# Tuning a minibinder against a Copia-like retrotransposon protein

The target is a retrotransposon Copia-like N-terminal domain-containing protein from Pentapetalae.

Target sequence: MNNIPVLNGTNFKKWKEHIMIVLGYMDLDYAMRFDRPANLNETSLNEQKSANEKWEQSNCMSSMMMQHSIPKSLKGSLTENKNVKGFLKEITDQFAAIEKVETSTILNKIVSMSIREKET

Starting binder: SDEEGRRYLAFLETMKRLNRIVQNGKSRQEMIEGIEKLIEETEEPSAKAAVKEVLEILKTGKFKNLKEIRAVLVEAIVIQLARKLQQ

This is the structural model for those sequences.
């Protein structure tokens, strides 16, 4: 079973793997792999218009899928992005920060326990 | 399991086809007819139910133009995907 789990502090790697697989299957990962194409103008070729449309669809749907797979508390701390790559980067940075805090807390507890043992 | 994996992939394939109908539809009526045909062709019960929910939105909604229809239905598709993937 390859459901996308709801993102939390212990499953970020698995969440990312699953969401990328689903986006790939749905043909919605284009905006994750490529930057926004150049803005269209009166001289733009049909291929340029098509690439722009494909990117916009990919970006819109992939962003919404990520938003619907993260908890509401995390949504409130994220900046709205017009670019799904930027949105994923923010999610990644949030979980790196959470992981760092948890590690520091555990280390502080271990150090405190060691100091008390020596004093007794 | 293998069976859950097959149902999951069938669901994704159905949503992919639904999205194509919505993106390529040139009128509300054309989308309705395409979605009704997709429902008829869909055997997996959860996929069929999801497509029916999207069709109901299209049939009962009030829309100003085709662009608004696409935006609303695309979000409905994403909601169905998210619900399925989180279960």
């Amino acid at each position: 079973m390859n459901n996308i789990p709801v993102l939390n502090g212990t499953n970020f790697k698995k969440w990312k793997e699953h969401i990328m697989i689903v986006l790939g299957y749905m043909d919605l990962d284009y905006a994750m792999r490529f930057d926004r194409p150049a803005n269209l103008n009166e001289t733009s070729l049909n291929e340029q218009k098509s690439a722009n449309e494909k990117w916009e669809q990919s970006n819109c749907m992939s962003s919404m899928m990520m938003q619907h797979s993260i908890p509401k508390s995390l949504k409130g701390s994220l900046t709205e992005n017009k670019n799904v790559k930027g949105f994923l980067k923010e999610i990644t940075d949030q979980f790196a920060a959470i992981e760092k805090v948890e590690t520091s807390t555990i280390l502080n507890k271990i150090v405190s326990m060691s100091i008390r043992e020596k004093e007794t | 399991s293998d069976e859950e994996g097959r149902r999951y992939l069938a669901f994704l394939e159905t949503m992919k086809r639904l999205n194509r109908i919505v993106q390529n539809g040139k009128s509300r009526q054309e989308m309705i007819e395409g979605i009704e045909k997709l429902i008829e062709e869909t055997e997996e019960p959860s996929a069929k139910a999801a497509v029916k929910e999207v069709l109901e939105i299209l049939k009962t909604g009030k829309f100003k133009n085709l662009k608004e229809i696409r935006a609303v239905l695309v979000e409905a598709i994403v909601i169905q995907l998210a619900r399925k993937l989180q279960q």

Every structure and every change in binding described here is a prediction rather than a measurement.

## 1. E to M at position 4

The first mutant puts methionine in place of glutamate in the binder's first helix, and computed binding goes up. Neither side chain holds a steady contact with the target. The one gain is further along the helix, where binder E13 now rests against target Y25, so the contacts offer no direct explanation. This mutant becomes the working design.

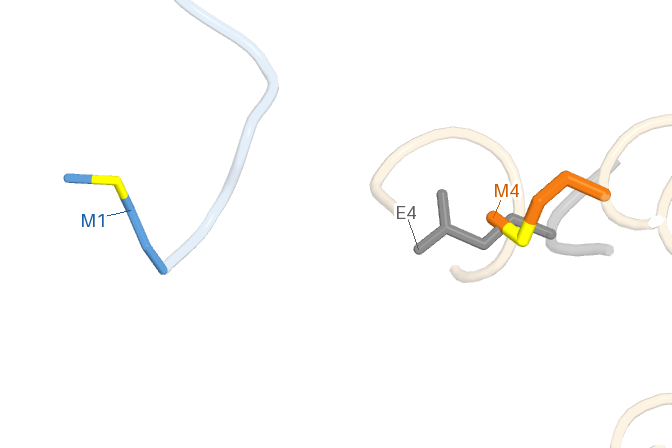
E to M at position 4 near target M1, with the old side chain in gray, the new one in orange and the target in blue. Only one of the repeated predictions is pictured each time, with dashes for its possible hydrogen bonds; the discussion ignores those that don't recur across predictions.

## 2. E to W at position 75

Tryptophan at this position in the fourth helix is computed to be strongly unfavorable. The original glutamate lies against target M64, while the mutant has no reliably predicted placement on the target. The large indole ring may not fit, or the acidic group may be missed, and this mutant cannot separate the two. The working design keeps E75.

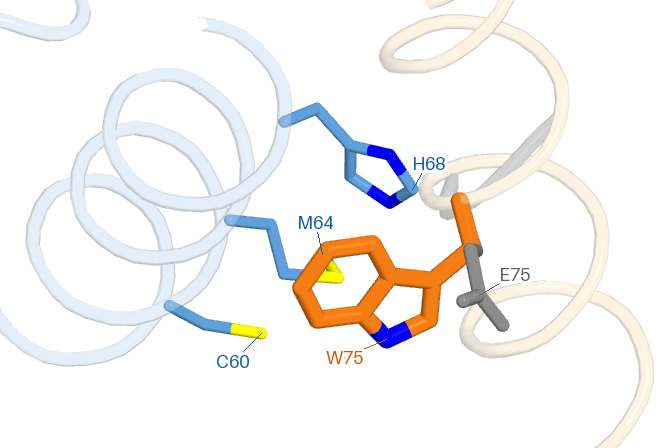
E to W at position 75, with the mutant overlaid on the earlier design's pose beside target C60, M64 and H68.

## 3. V to L at position 78

Computed binding drops sharply when this valine becomes leucine. Binder V78 nestles among target M61, M64 and M65, and with leucine the predicted complex becomes uncertain. Both residues are hydrophobic, which points to size or shape: the methionine cluster may have no room for a longer side chain. Valine stays.

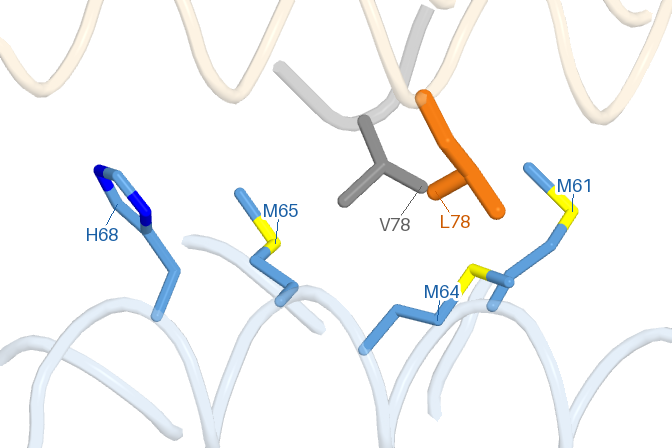
V to L at position 78, with target M61, M64, M65 and H68.

## 4. Q to L at position 87

Changing the binder's terminal glutamine to leucine leaves computed binding essentially unchanged. Q87 has no steady partner in the working design, and L87 only grazes target P5 and H18. Elsewhere, binder Q23 gains a hydrogen bond to target Q57. A leucine on this loose end probably buries too little surface to matter, and it is not kept.

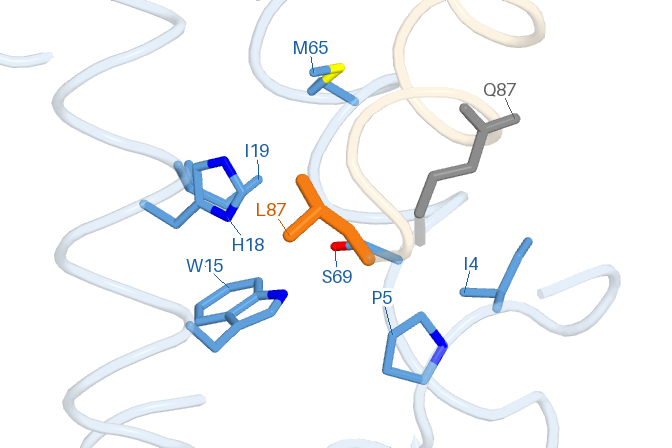
Q to L at position 87, with the old binder overlaid on the new pose near target residues including I4, P5, W15 and H18.

## 5. E to K at position 75

Swapping glutamate for lysine sends computed binding down. E75 leans on target M64, but the lysine mutant cannot be placed with enough confidence to read its contacts. Lysine keeps a long, flexible side chain while reversing the charge, so the acidic group may be part of what suits this site. The mutation is dropped.

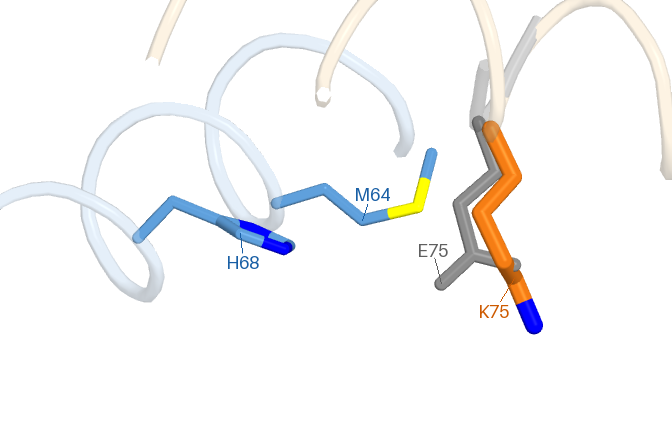
E to K at position 75, beside target M64 and H68.

## 6. R to E at position 7

This charge reversal in the first helix is computed to be unfavorable. Neither arginine nor glutamate touches the target consistently, so the contacts do not explain the result. Longer-range electrostatics or the stability of the binder's own helix could be involved. R7 remains.

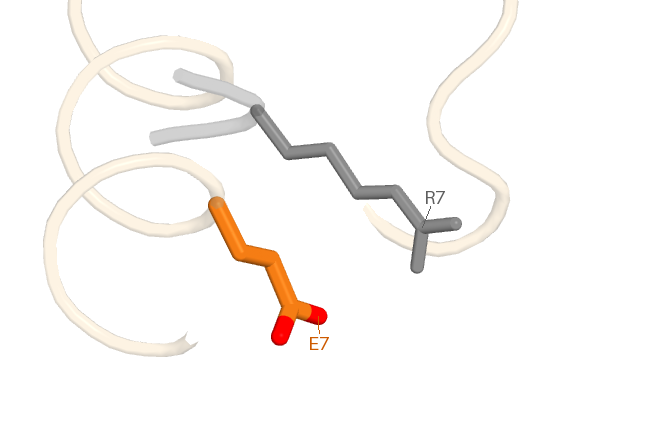
R to E at position 7, with no target residue near enough to be drawn.

## 7. A to E at position 82

With glutamate replacing alanine in the fourth helix, computed binding falls steeply. The methyl group of A82 sits against target H68, whereas the mutant yields no dependable binding pose. A plausible reason is that a long, charged side chain is costly in a close-packed spot, where it would have to shed its surrounding water. The working design is unchanged.

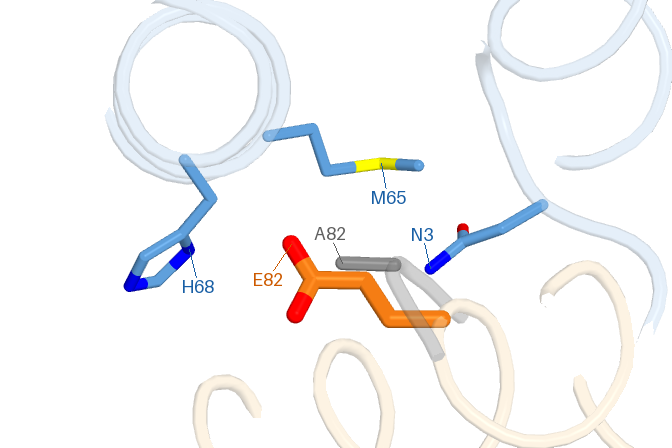
A to E at position 82, with target N3, M65 and H68.

## 8. N to Q at position 19

Lengthening asparagine to glutamine lowers computed binding. Both side chains reach from the first helix to target M61, and both end in an amide. The extra methylene brings no new partner and may simply add flexibility, though the contacts alone do not account for the loss. N19 is retained.

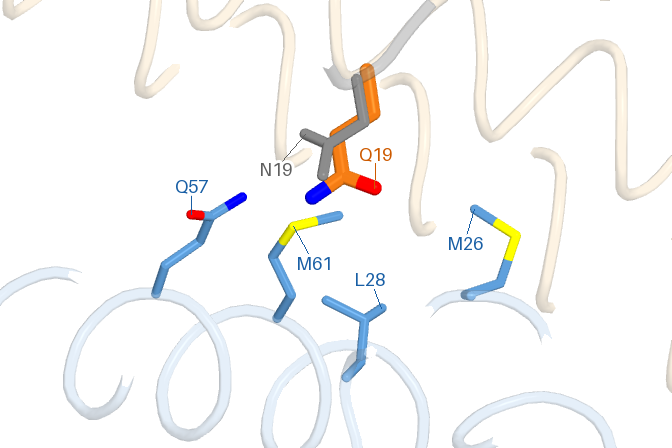
N to Q at position 19, with target M26, L28, Q57 and M61.

## 9. E to I at position 75

Isoleucine in place of glutamate is computed to be highly unfavorable. The contact between E75 and target M64 might suggest a hydrophobic site, yet this mutant has no well-defined position on the target. Taken with tryptophan and lysine, it suggests that the site prefers a slender side chain with an acidic tip. Glutamate stays.

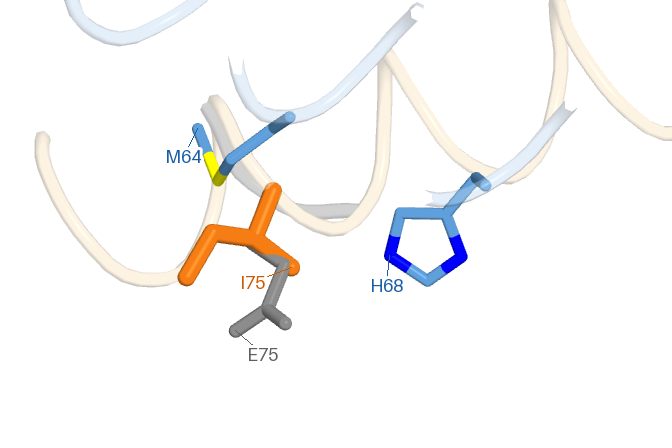
E to I at position 75, with the mutant superimposed on the earlier design's pose beside target M64 and H68.

## 10. L to I at position 81

Computed binding goes down when leucine gives way to its isomer. From the fourth helix, L81 touches both target M26 and M65, while I81 reaches only M26. A new hydrogen bond between binder Q23 and target Q57 does not make up the difference. Isoleucine branches closer to the backbone, which probably leaves it less able to bridge the methionines. The working design keeps L81.

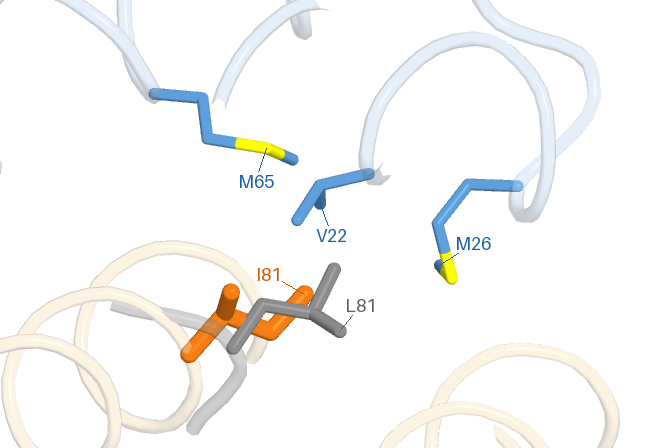
L to I at position 81, with target V22, M26 and M65.

## 11. Y to V at position 8

Trading this first-helix tyrosine for valine is computed to be unfavorable. Y8 lies against target V22, whereas V8 merely brushes target M1 and N3.

Other contacts shift too. Binder L12 moves from target V22 to M26, binder E13 no longer rests on target Y25, and binder I79 leaves target H68. In return, binder L9 meets target M1, and binder L85 forms a backbone hydrogen bond with target I4. The aromatic ring's reach seems to help seat the helix, and Y8 is kept.

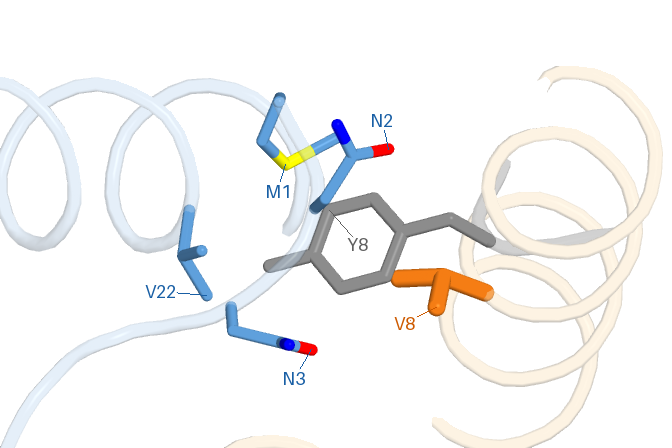
Y to V at position 8, with target M1, N2, N3 and V22.

## 12. L to V at position 12

Shortening leucine to valine causes a large fall in computed binding. L12 extends from the first helix to target V22 and Y25, and without it the prediction settles on no trustworthy arrangement. Valine is hydrophobic too, but probably too short to fill the same space. The mutation is not carried forward.

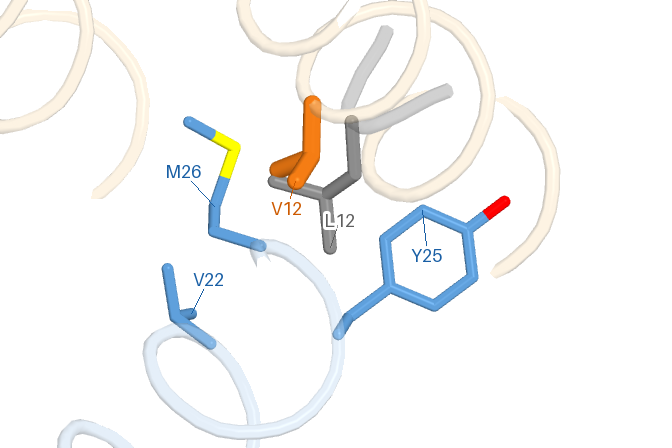
L to V at position 12, with target V22, Y25 and M26.

## 13. L to M at position 85

Methionine near the end of the fourth helix is computed to be favorable. In the working design, L85 touches only target V22. M85 keeps that contact, adds target I4 and M65, and makes a backbone-to-backbone hydrogen bond with I4.

The longer, unbranched side chain appears to reach further across this hydrophobic patch. The hydrogen bond does not involve the side chain, so it may reflect a small shift in how the chains meet. M85 joins M4 in the working design.

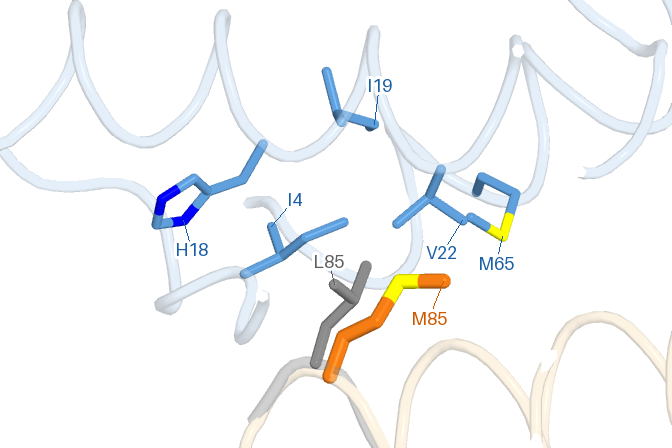
L to M at position 85, with target I4, H18, I19, V22 and M65.

## 14. V to F at position 78

Putting phenylalanine in place of valine sends computed binding far down. Where V78 fits among target M61, M64 and M65, the mutant gives no credible model of the complex. Aromatic rings often pair well with methionine, but only when there is room. Leucine and phenylalanine together suggest a tight size limit, and V78 remains.

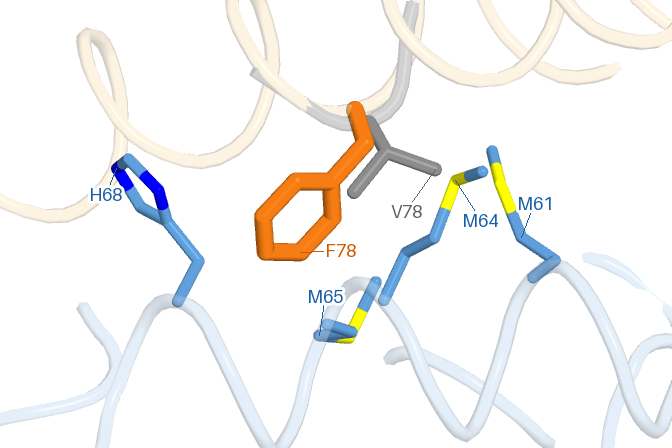
V to F at position 78, with target M61, M64, M65 and H68.

## 15. A to V at position 82

Computed binding rises when alanine grows to valine. A82 touches only target H68, while V82 also reaches M65 and S69. Elsewhere, binder Y8 gains contact with target V22 and binder E75 gains a hydrogen bond to target H68, although binder Q86 loses its hydrogen bond to the H68 backbone.

Set beside the glutamate mutant, this suggests that the site has spare room for a compact, nonpolar group. The working design now carries M4, V82 and M85.

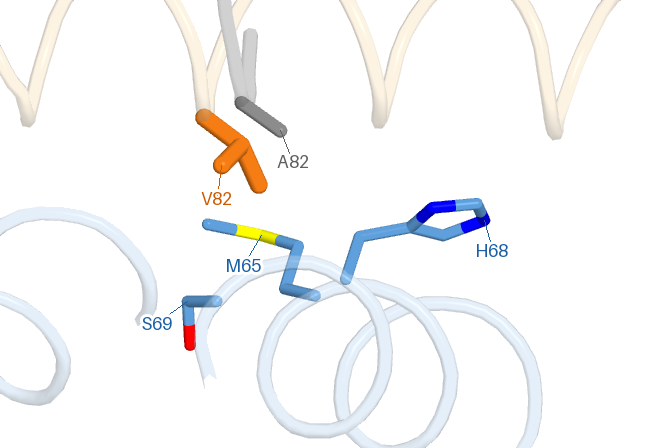
A to V at position 82, with target M65, H68 and S69.

## 16. E to S at position 75

Cutting glutamate back to serine is computed to be very unfavorable. In the working design, E75 lies along target M64 and hydrogen-bonds to target H68. Serine hardly reaches M64 and loses the hydrogen bond. Binder I79 and V82 also lose contact with target H68 and M65 respectively, and binder M85 exchanges target I19 for M65.

Polarity alone therefore seems insufficient. The variants at this position are all consistent with a need for glutamate's combination of reach, shape and acidic tip, and E75 stays.

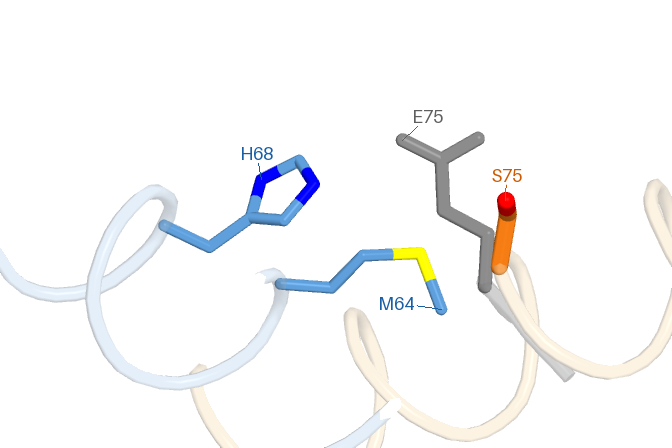
E to S at position 75, beside target M64 and H68.

## 17. L to V at position 12

The same leucine-to-valine mutation, now alongside V82 and M85, again lowers computed binding, though less severely. This time the contacts can be read: V12 keeps target Y25 and picks up M26, but loses V22. The fourth-helix mutations may help hold the complex in place, yet valine still appears too short to do leucine's job. L12 is kept.

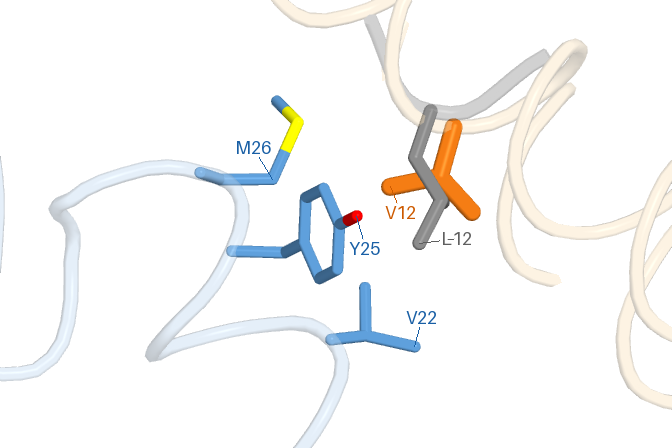
L to V at position 12, beside target V22, Y25 and M26.

## The final design

The best design of the series combines E to M at position 4, A to V at position 82 and L to M at position 85. Its computed binding is far better than that of the starting binder, and its interface is predicted with confidence.

Final binder: SDEMGRRYLAFLETMKRLNRIVQNGKSRQEMIEGIEKLIEETEEPSAKAAVKEVLEILKTGKFKNLKEIRAVLVEAIVIQLVRKMQQ

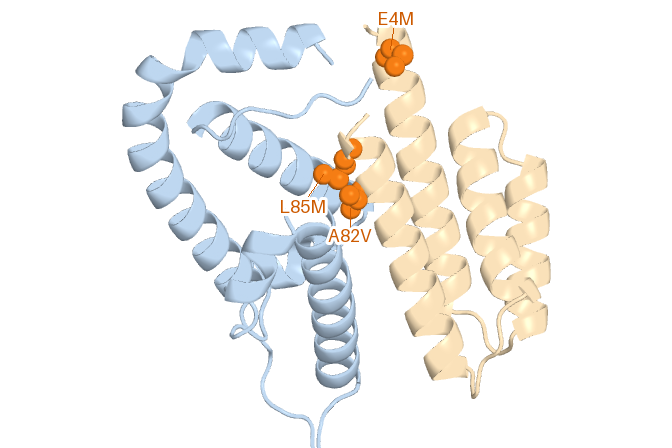
The whole final complex, with the target in pale blue, the binder in pale orange and the side chains that differ from the start as orange spheres.

## What this target wants from a binder

The predictions favor two helices laid against a methionine-rich target surface, with side chains closely matched to the available space. On the binder's first helix, they favor an aromatic Y8 against target H18 and V22, and a leucine at position 12 long enough to span V22 and Y25. The shorter amide, N19, is preferred beside target M61. Binder L9 and E13 also meet target Y25, binder M15 meets M26, and binder K16 forms a salt bridge with D27, although no mutant tests these positions.

On the fourth helix, the predictions favor glutamate at 75 for target M64 and H68, and a small valine at 78 among M61, M64 and M65. Leucine at 81 bridges target M26 and M65, and valine at 82 fills the space by M65, H68 and S69. A flexible methionine suits position 85, where it ends up against target H18, I19 and V22. Methionine at 4 and arginine at 7 are also preferred, for reasons the contacts leave open.

The changes to avoid, by these predictions, are extra bulk at 78, an acidic side chain at 82, and beta-branched replacements at 8, 12 and 81. At 75, aromatic, aliphatic, basic and small polar substitutes all lower computed binding. Added hydrophobic reach is favored at 82 and 85, where the target appears to have room for it.